# Editing a helical minibinder against a Hymenobacter STAS/SEC14 domain-containing protein

Target sequence: MKQLYSSTHLNVYLHEGSHNTVELQWLDFANSDELRRNILEGLRLAQLHRAKSWLADNRLLRAIRPKDFEWMGPAIITPLDELGLKRIAVVESQDAINRMGVTSFLAAVVPGTGITTRYFTTPEEARAWAAQPF

Starting binder sequence: SMKTLKRLKEVIVQIKEQIDDLKDLYKRYKDSKKNHGDEPDGIKKRKDLIIKMIMAIITIILLTIEAISLLKEYLSQ

Computed backbone of the complex, before any changes:
């Protein structure tokens, strides 16, 4: 496990194996600007490392506004699908509002992509699933 | 405590963002009704917008409850 990026709001880790996993570990509440800047860095690093799996550790993340979800589809999910990403693992937030939003968002945008999503309560289970050989 | 005050400030930001987005969703609902009337695509779009507006309202209510709880906790210290 290698740390690729660190900010006040996000750590990004690379997990190497049969394929690469980029893990976005959220560290605190992020407002709209903070959320967008940091998740774009995660996308850049996923592209740079040719990731097949994306792990979102959302445990400390809070509610995400509707406009940011609308932005994430074309700005994040579409480029990840074009990259050939196969898995999105989500470690569920403690915040019920975040969980509702993320679940609704992925249900809306993932169908029609090559991406499979799965939800976890621990980062260890998410990492294991994300790293499984295809 | 500082954690209580920090969270209260965050909740206020979240409420403002949700209110702004609710206003935008309502405007999009009105524009869809004006421009598309009872067309199937227009009706589907408005149904989706209504669901999003309901979710935003629920979110605002939950955030307001949290803000009141945080304020009571802060003032009792």
């Amino acid at each position: 496990m290698k740390q690729l990026y660190s900010s006040t709001h996000l750590n990004v880790y690379l997990h190497e194996g049969s394929h690469n996993t980029v893990e976005l570990q959220w560290l605190d509440f992020a407002n709209s600007d903070e959320l967008r800047r940091n998740i774009l860095e995660g996308l850049r690093l996923a592209q740079l490392h040719r990731a097949k799996s994306w792990l979102a550790d959302n445990r400390l993340l809070r509610a995400i506004r509707p406009k940011d979800f609308e932005w994430m589809g074309p700005a994040i999910i579409t480029p990840l699908d074009e990259l050939g990403l196969k898995r999105i693992a989500v470690v569920e937030s403690q915040d019920a509002i975040n969980r509702m939003g993320v679940t609704s968002f992925l249900a809306a945008v993932v169908p029609g992509t090559g991406i499979t999503t799965r939800y976890f309560t621990t980062p260890e289970e998410a990492r294991a699933w994300a790293a499984q050989p295809f | 405590s500082m954690k209580t005050l920090k969270r209260l400030k965050e909740v206020i930001v979240q409420i403002k963002e949700q209110i702004d987005d609710l206003k935008d969703l309502y405007k999009r609902y009105k524009d869809s009704k004006k421009n598309h009337g009872d067309e199937p695509d227009g009706i589907k779009k408005r149904k989706d917008l209504i669901i999003k507006m309901i979710m935003a309202i629920i979110t605002i209510i939950l955030l307001t409850i949290e803000a009141i709880s945080l304020l009571k906790e802060y003032l009792s210290q």

The site on the target, a STAS/SEC14 domain-containing protein from Hymenobacter, centred on a loop from Arg62 to Arg65 and the helical residues Pro66, Lys67, Phe69 and Glu70. It also included Asp28, Phe29 and Asp95 in loops, and a nonpolar helical patch of Ile97, Met100 and Gly101.

The 77-residue binder initially met this site with mostly charged and polar side chains on helix 1, while helix 2 laid Met55, Thr59, Leu62 and Leu63 against the nonpolar patch. All structures and outcomes here were predicted by computer, and none was measured experimentally. Each trial edited the best design so far, called the template.

## Trial 1: Met55Tyr

Met55, on binder helix 2, rested against target Met100. Replacing it with tyrosine was predicted to stabilize the complex, and the edit entered the template. Tyr55 touched target Pro66, Ile97, Met100 and Gly101 and hydrogen-bonded to the Ile64 backbone. Its ring probably filled the space between loop and helix, with the hydroxyl as an anchor.

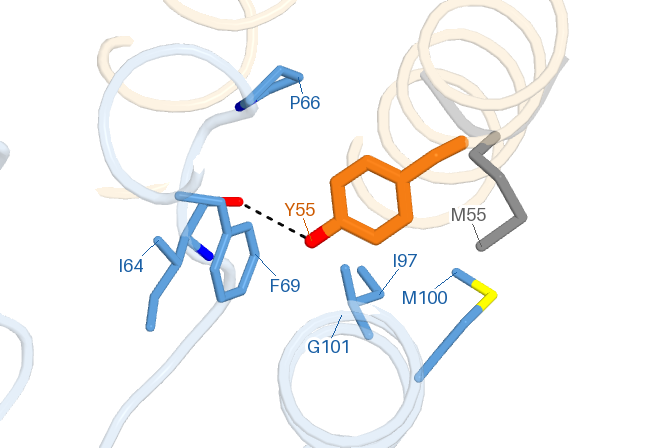
Met55Tyr, with the old side chain in gray, the new one in orange, and target Ile64, Pro66, Phe69, Ile97, Met100 and Gly101 in blue. Each close-up shows one of several predicted models, with close polar atoms joined by dashes; the text goes by what most predictions agree on, which may be fewer bonds.

## Trial 2: Arg7Met

Arg7Met removed a positive charge on helix 1 that lay against the equally positive target Arg62. The variant ranked far worse and was dropped. It could not be placed reliably on the target, so the cause was unclear, but the arginine apparently offered more than the repulsion cost.

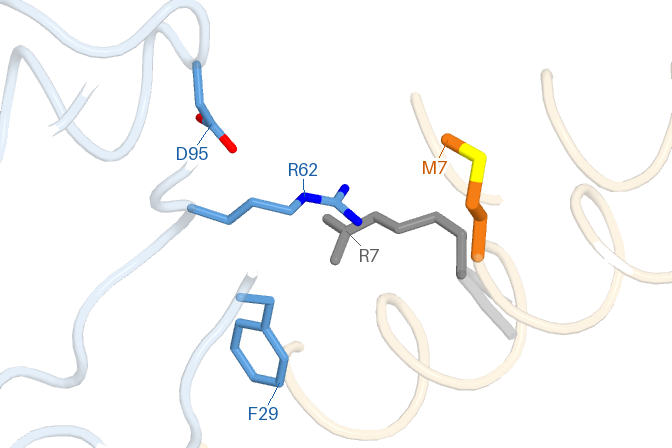
Arg7Met with target Phe29, Arg62 and Asp95.

## Trial 3: Glu66Arg

Binder Glu66, on helix 2, had no consistent target contact before it became arginine. The predicted effect was strongly negative, and the template stood. Arg66 formed a salt bridge with target Asp95, but binder Gln14, Asp21 and Tyr55 all lost their hydrogen bonds to the target backbone. The new pairing may have pulled the binder out of register.

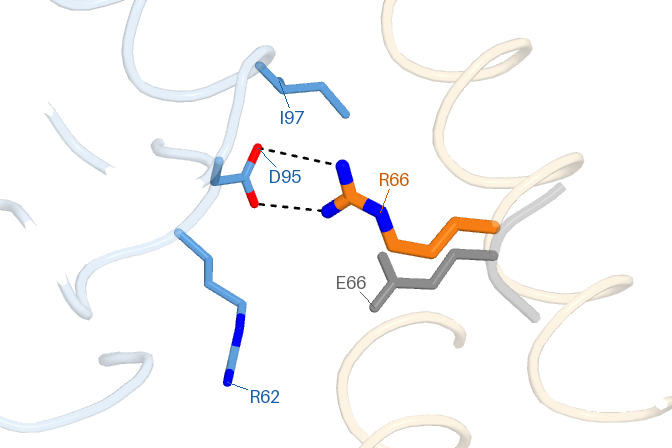
Glu66Arg with target Arg62, Asp95 and Ile97.

## Trial 4: Lys6Asp + Arg28His

These edits changed opposite ends of helix 1, where Lys6 formed a salt bridge with target Asp28, and Arg28 with target Glu70. Together they were expected to reduce affinity sharply, and neither was kept. No dependable binding mode emerged. Disrupted charge pairing was a plausible cause, though the blame could not be divided.

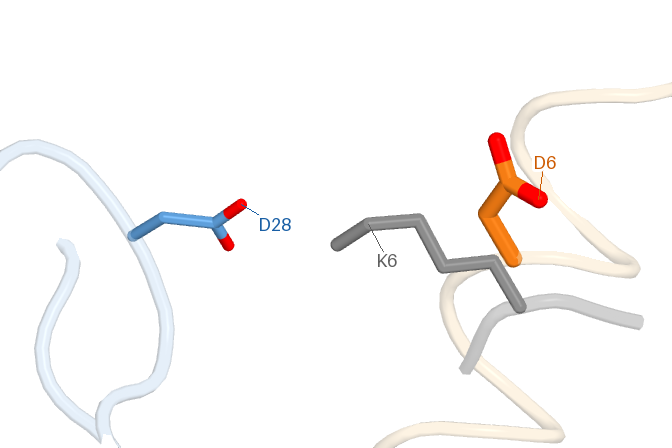
Lys6Asp with target Asp28.

## Trial 5: Asp21Glu

Asp21, on helix 1, lay against target Arg65, Pro66 and Lys67, with a salt bridge to Arg65 and a hydrogen bond to the Lys67 backbone. Lengthening it to glutamate was predicted to destabilize the complex greatly, so aspartate stayed. Glu21 kept the packing and hydrogen bond but lost the salt bridge. Binder Glu17 now reached target Asn31 and Ser32, while binder Leu63 left target Ile97. With charge unchanged, the extra length probably disturbed the fit.

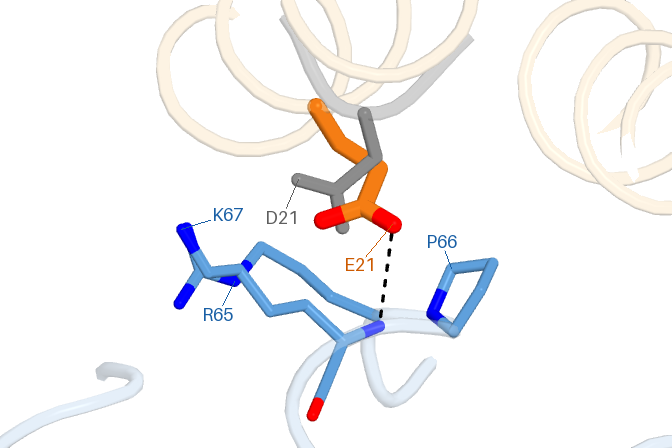
Asp21Glu with target Arg65, Pro66 and Lys67.

## Trial 6: Lys6Glu + Glu17Gln

On the template's helix 1, Lys6 and Glu17 formed salt bridges with target Asp28 and Arg65, respectively. Reversing the first charge and neutralizing the second ranked far worse, and the pair was discarded. Glu6 made no lasting contact, and Gln17 touched Arg65 without a salt bridge. Binder Glu10 also left target Phe29, and binder Gln14 lost its hydrogen bond. Helix 1 seemed to have loosened through either edit or both.

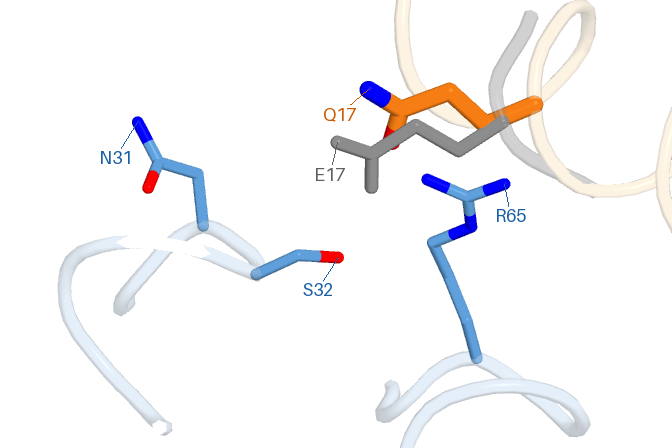
Glu17Gln with target Asn31, Ser32 and Arg65.

## Trial 7: Glu10Lys

Glu10Lys reversed the charge of a helix 1 residue that touched target Phe29 near the negative target Asp28. It was expected to hurt badly and was not retained. The binder's position became uncertain, leaving no contacts to interpret. One possibility was that repulsion from target Arg62 outweighed any attraction to Asp28.

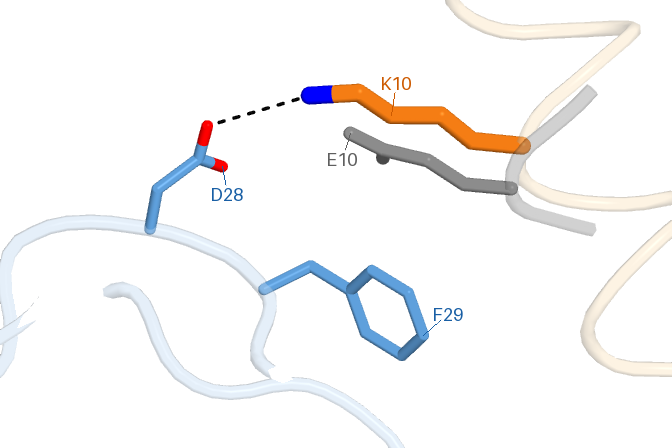
Glu10Lys with target Asp28 and Phe29.

## Trial 8: Lys23Ile + Ile51Pro

Neither Lys23 on helix 1 nor Ile51 on helix 2 regularly touched the target. With isoleucine and proline in their respective places, the design ranked better and became the template. The new residues also stayed off the target, so contacts did not explain the gain. Proline can bend a helix and isoleucine can alter internal packing, but neither edit was tested alone.

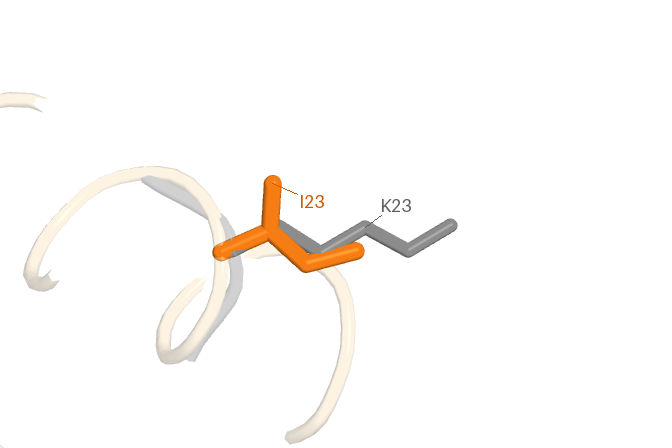
Lys23Ile, with no target residue near enough to be drawn.

## Trial 9: Arg7Lys

Binder Arg7, still against target Arg62, was exchanged for lysine. The predicted effect was large and negative, so arginine remained. Lys7 had no stable target partner, and Arg62 instead met binder Gln14 and Glu66. Since methionine had also fared poorly, the position probably depended on arginine's flat guanidinium group, which can stack on another despite their like charges.

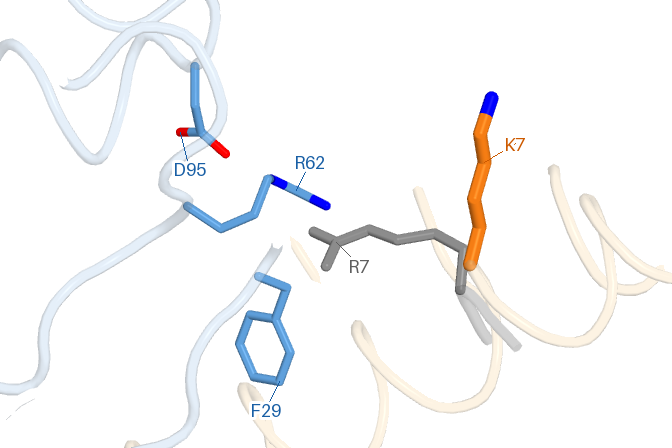
Arg7Lys with target Phe29, Arg62 and Asp95.

## Trial 10: Lys52Leu

Lys52Leu replaced a helix 2 residue that formed a salt bridge with target Glu70. The ranking hardly moved, and the template kept lysine. Leu52 touched target Pro66 and Glu70, while binder Gln18 gained packing with Pro66 and binder Glu66 paired with target Arg62. These gains may have offset the lost salt bridge.

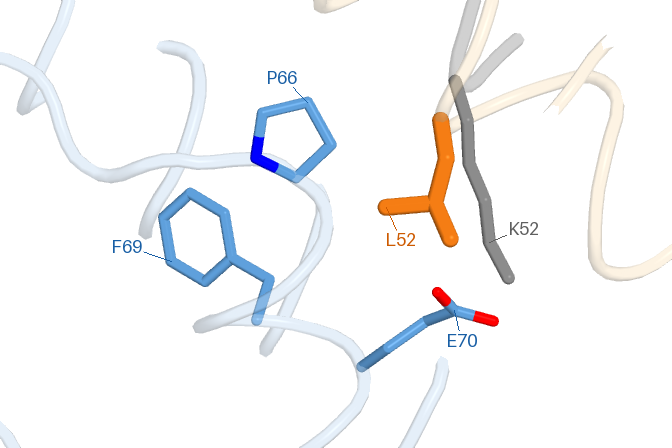
Lys52Leu with target Pro66, Phe69 and Glu70.

## Trial 11: Arg7Lys + Tyr55Met

Binder Arg7 touched target Arg62, while binder Tyr55 bonded to the target's Ile64 backbone amid nonpolar neighbours that now included Phe69. Changing them to lysine and methionine was expected to reduce affinity greatly, and both edits were dropped. Lys7 lost contact, and Met55 reached only target Met100. Arg7Lys alone had caused a large fall, so the evidence for tyrosine still came from trial 1.

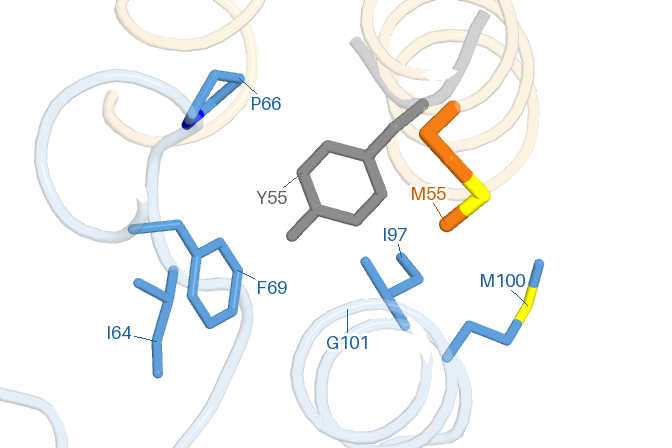
Tyr55Met with target Ile64, Pro66, Phe69, Ile97, Met100 and Gly101.

## Trial 12: Glu10Phe + Asp21Gln

Two acids on helix 1 were replaced: Glu10, beside target Phe29, by phenylalanine, and Asp21, paired with target Arg65, by glutamine. The design ranked far below the template and was set aside. No reliable arrangement of the complex was found. Losing the salt bridge may have contributed, but this trial could not separate the edits.

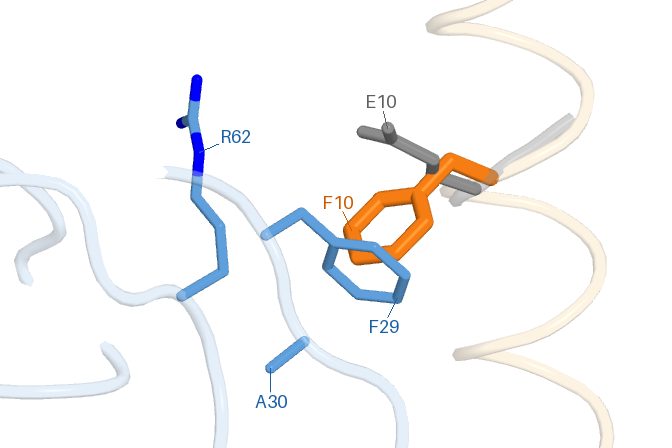
Glu10Phe, with the variant overlaid on the template's pose, beside target Phe29, Ala30 and Arg62.

## Trial 13: Gln18Asn

Gln18, on helix 1, only grazed target Ile64, Arg65 and Pro66. Shortening it to asparagine was expected to enhance affinity, and the edit was carried forward. Asn18 lightly brushed Arg65 and Pro66, and binder Glu10 no longer sat close to target Asp28. Binder Asp21 and Leu25 lost some packing. The smaller amide may have eased crowding or indirectly relieved repulsion, though the contacts gave no clear explanation.

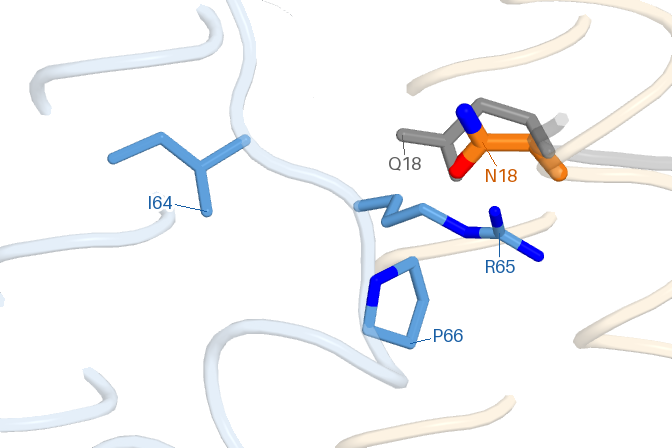
Gln18Asn with target Ile64, Arg65 and Pro66.

## Trial 14: Asp21Trp

Tryptophan replaced binder Asp21, which still held target Arg65 and the Lys67 backbone. The edit was predicted to destabilize the complex severely and was rejected. The binder found no well-defined placement, probably because a bulky, neutral ring could not reproduce the short acid's interactions.

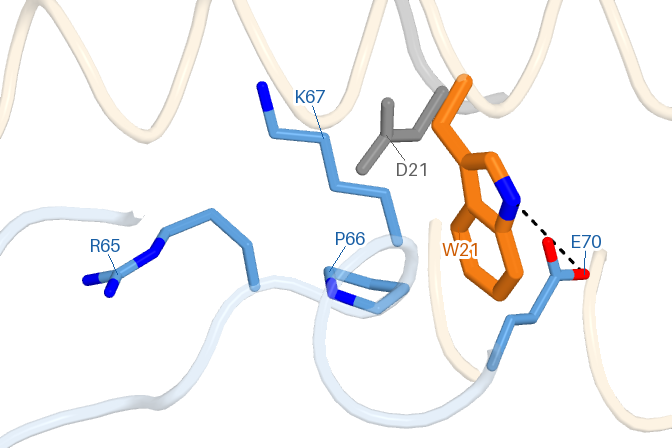
Asp21Trp with target Arg65, Pro66, Lys67 and Glu70.

## Trial 15: Glu10Trp

Binder Glu10, now touching only target Phe29, became tryptophan. The predicted effect was roughly neutral, leaving the template unchanged. Trp10 spread over target Phe29, Ala30, Arg62 and Ala63 and hydrogen-bonded to the Ala30 backbone. However, binder Arg7 lost its packing against Arg62, and binder Gln14 lost both Phe29 and Ala63. The ring apparently gained about as much as it took from its neighbours.

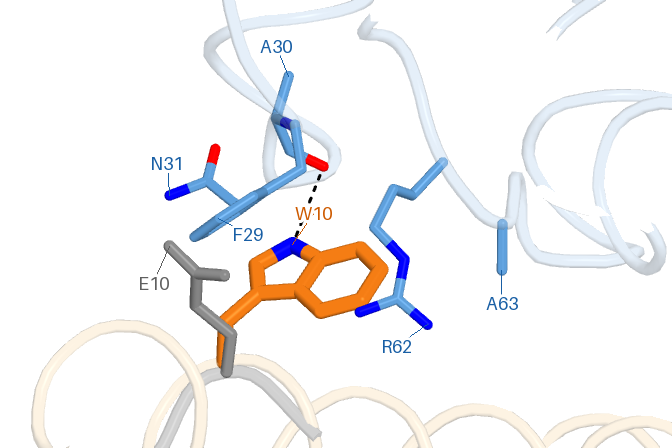
Glu10Trp with target Phe29, Ala30, Asn31, Arg62 and Ala63.

## Trial 16: Gln14Tyr + Tyr55Ile

Gln14 on helix 1 touched target Phe29 and bonded to the Ala63 backbone, while Tyr55 on helix 2 bonded to target Ile64 beside the nonpolar patch. Swapping them for tyrosine and isoleucine was expected to hurt considerably, and neither edit survived. The modelled complex was too uncertain to read. Losing either backbone hydrogen bond, or the packing at position 55, could have been responsible.

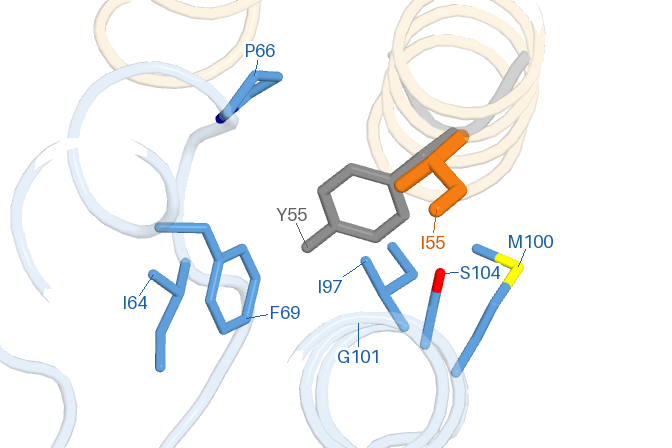
Tyr55Ile, with the variant overlaid on the template's pose, among target Ile64, Pro66, Phe69, Ile97, Met100, Gly101 and Ser104.

## Trial 17: Asp21Gln

Asp21Gln put a neutral amide where the binder engaged target Arg65, Pro66 and Lys67. It ranked far worse, and the template was retained. Gln21 still touched Pro66 and Lys67 but made neither the salt bridge nor the backbone hydrogen bond. Binder Arg7 paired with target Asp95, and binder Glu10 again approached target Asp28. Alongside the glutamate and tryptophan results, this suggested a need for a side chain both short and acidic.

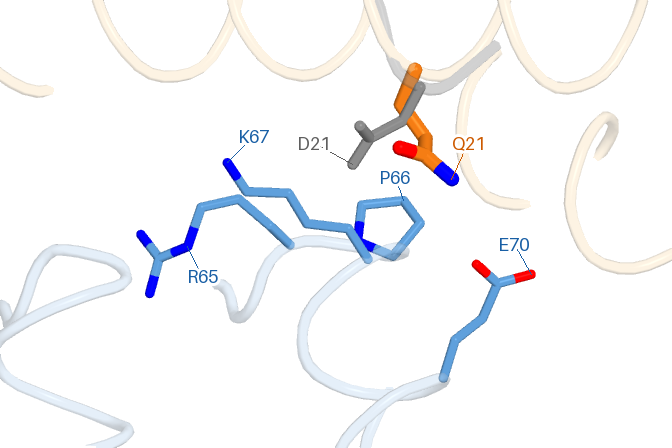
Asp21Gln with target Arg65, Pro66, Lys67 and Glu70.

## The final design

The best design, from trial 13, carried Gln18Asn + Lys23Ile + Ile51Pro + Met55Tyr. It ranked far better than the start, and its interface was predicted with confidence.

Final binder sequence: SMKTLKRLKEVIVQIKENIDDLIDLYKRYKDSKKNHGDEPDGIKKRKDLIPKMIYAIITIILLTIEAISLLKEYLSQ

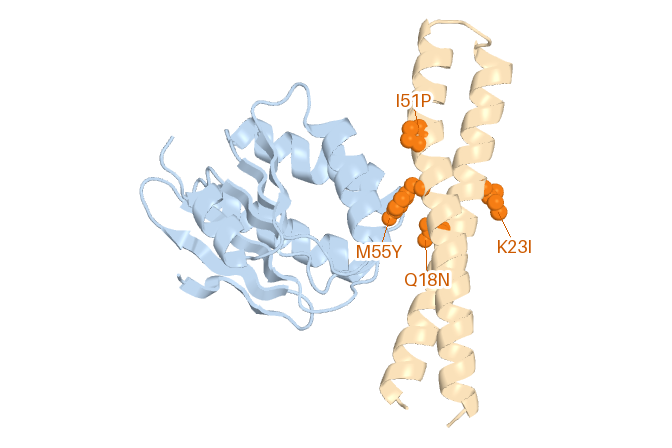
The whole final complex, with the target in pale blue, the binder in pale orange and side chains that differ from the start as orange spheres.

## What this target wants from a binder

On helix 2, the predictions favored tyrosine at position 55, combining a hydrogen bond to the target's Ile64 backbone with broad nonpolar packing. Binder Ile58, Thr59, Leu62 and Leu63 covered target Met100 and Ile97, although they were never varied. Glutamate was preferred to arginine at binder position 66, where it ended up paired with target Arg62.

On helix 1, the clearest preferences were arginine at 7, against target Arg62, and aspartate at 21, holding target Arg65 and the Lys67 backbone. Asparagine was favored over glutamine at 18. The salt bridges of binder Lys6, Glu17 and Arg28 and the hydrogen bond of Gln14 also appeared worth keeping, as did Ile23 and Pro51 away from the contacts, but that evidence came only from paired edits.

The predictions tolerated tryptophan at binder position 10 and leucine at 52 without rewarding them. They argued against lysine at 10, against even conservative swaps at 7 and 21, and against new contacts gained at the expense of the existing hydrogen bonds to the target backbone.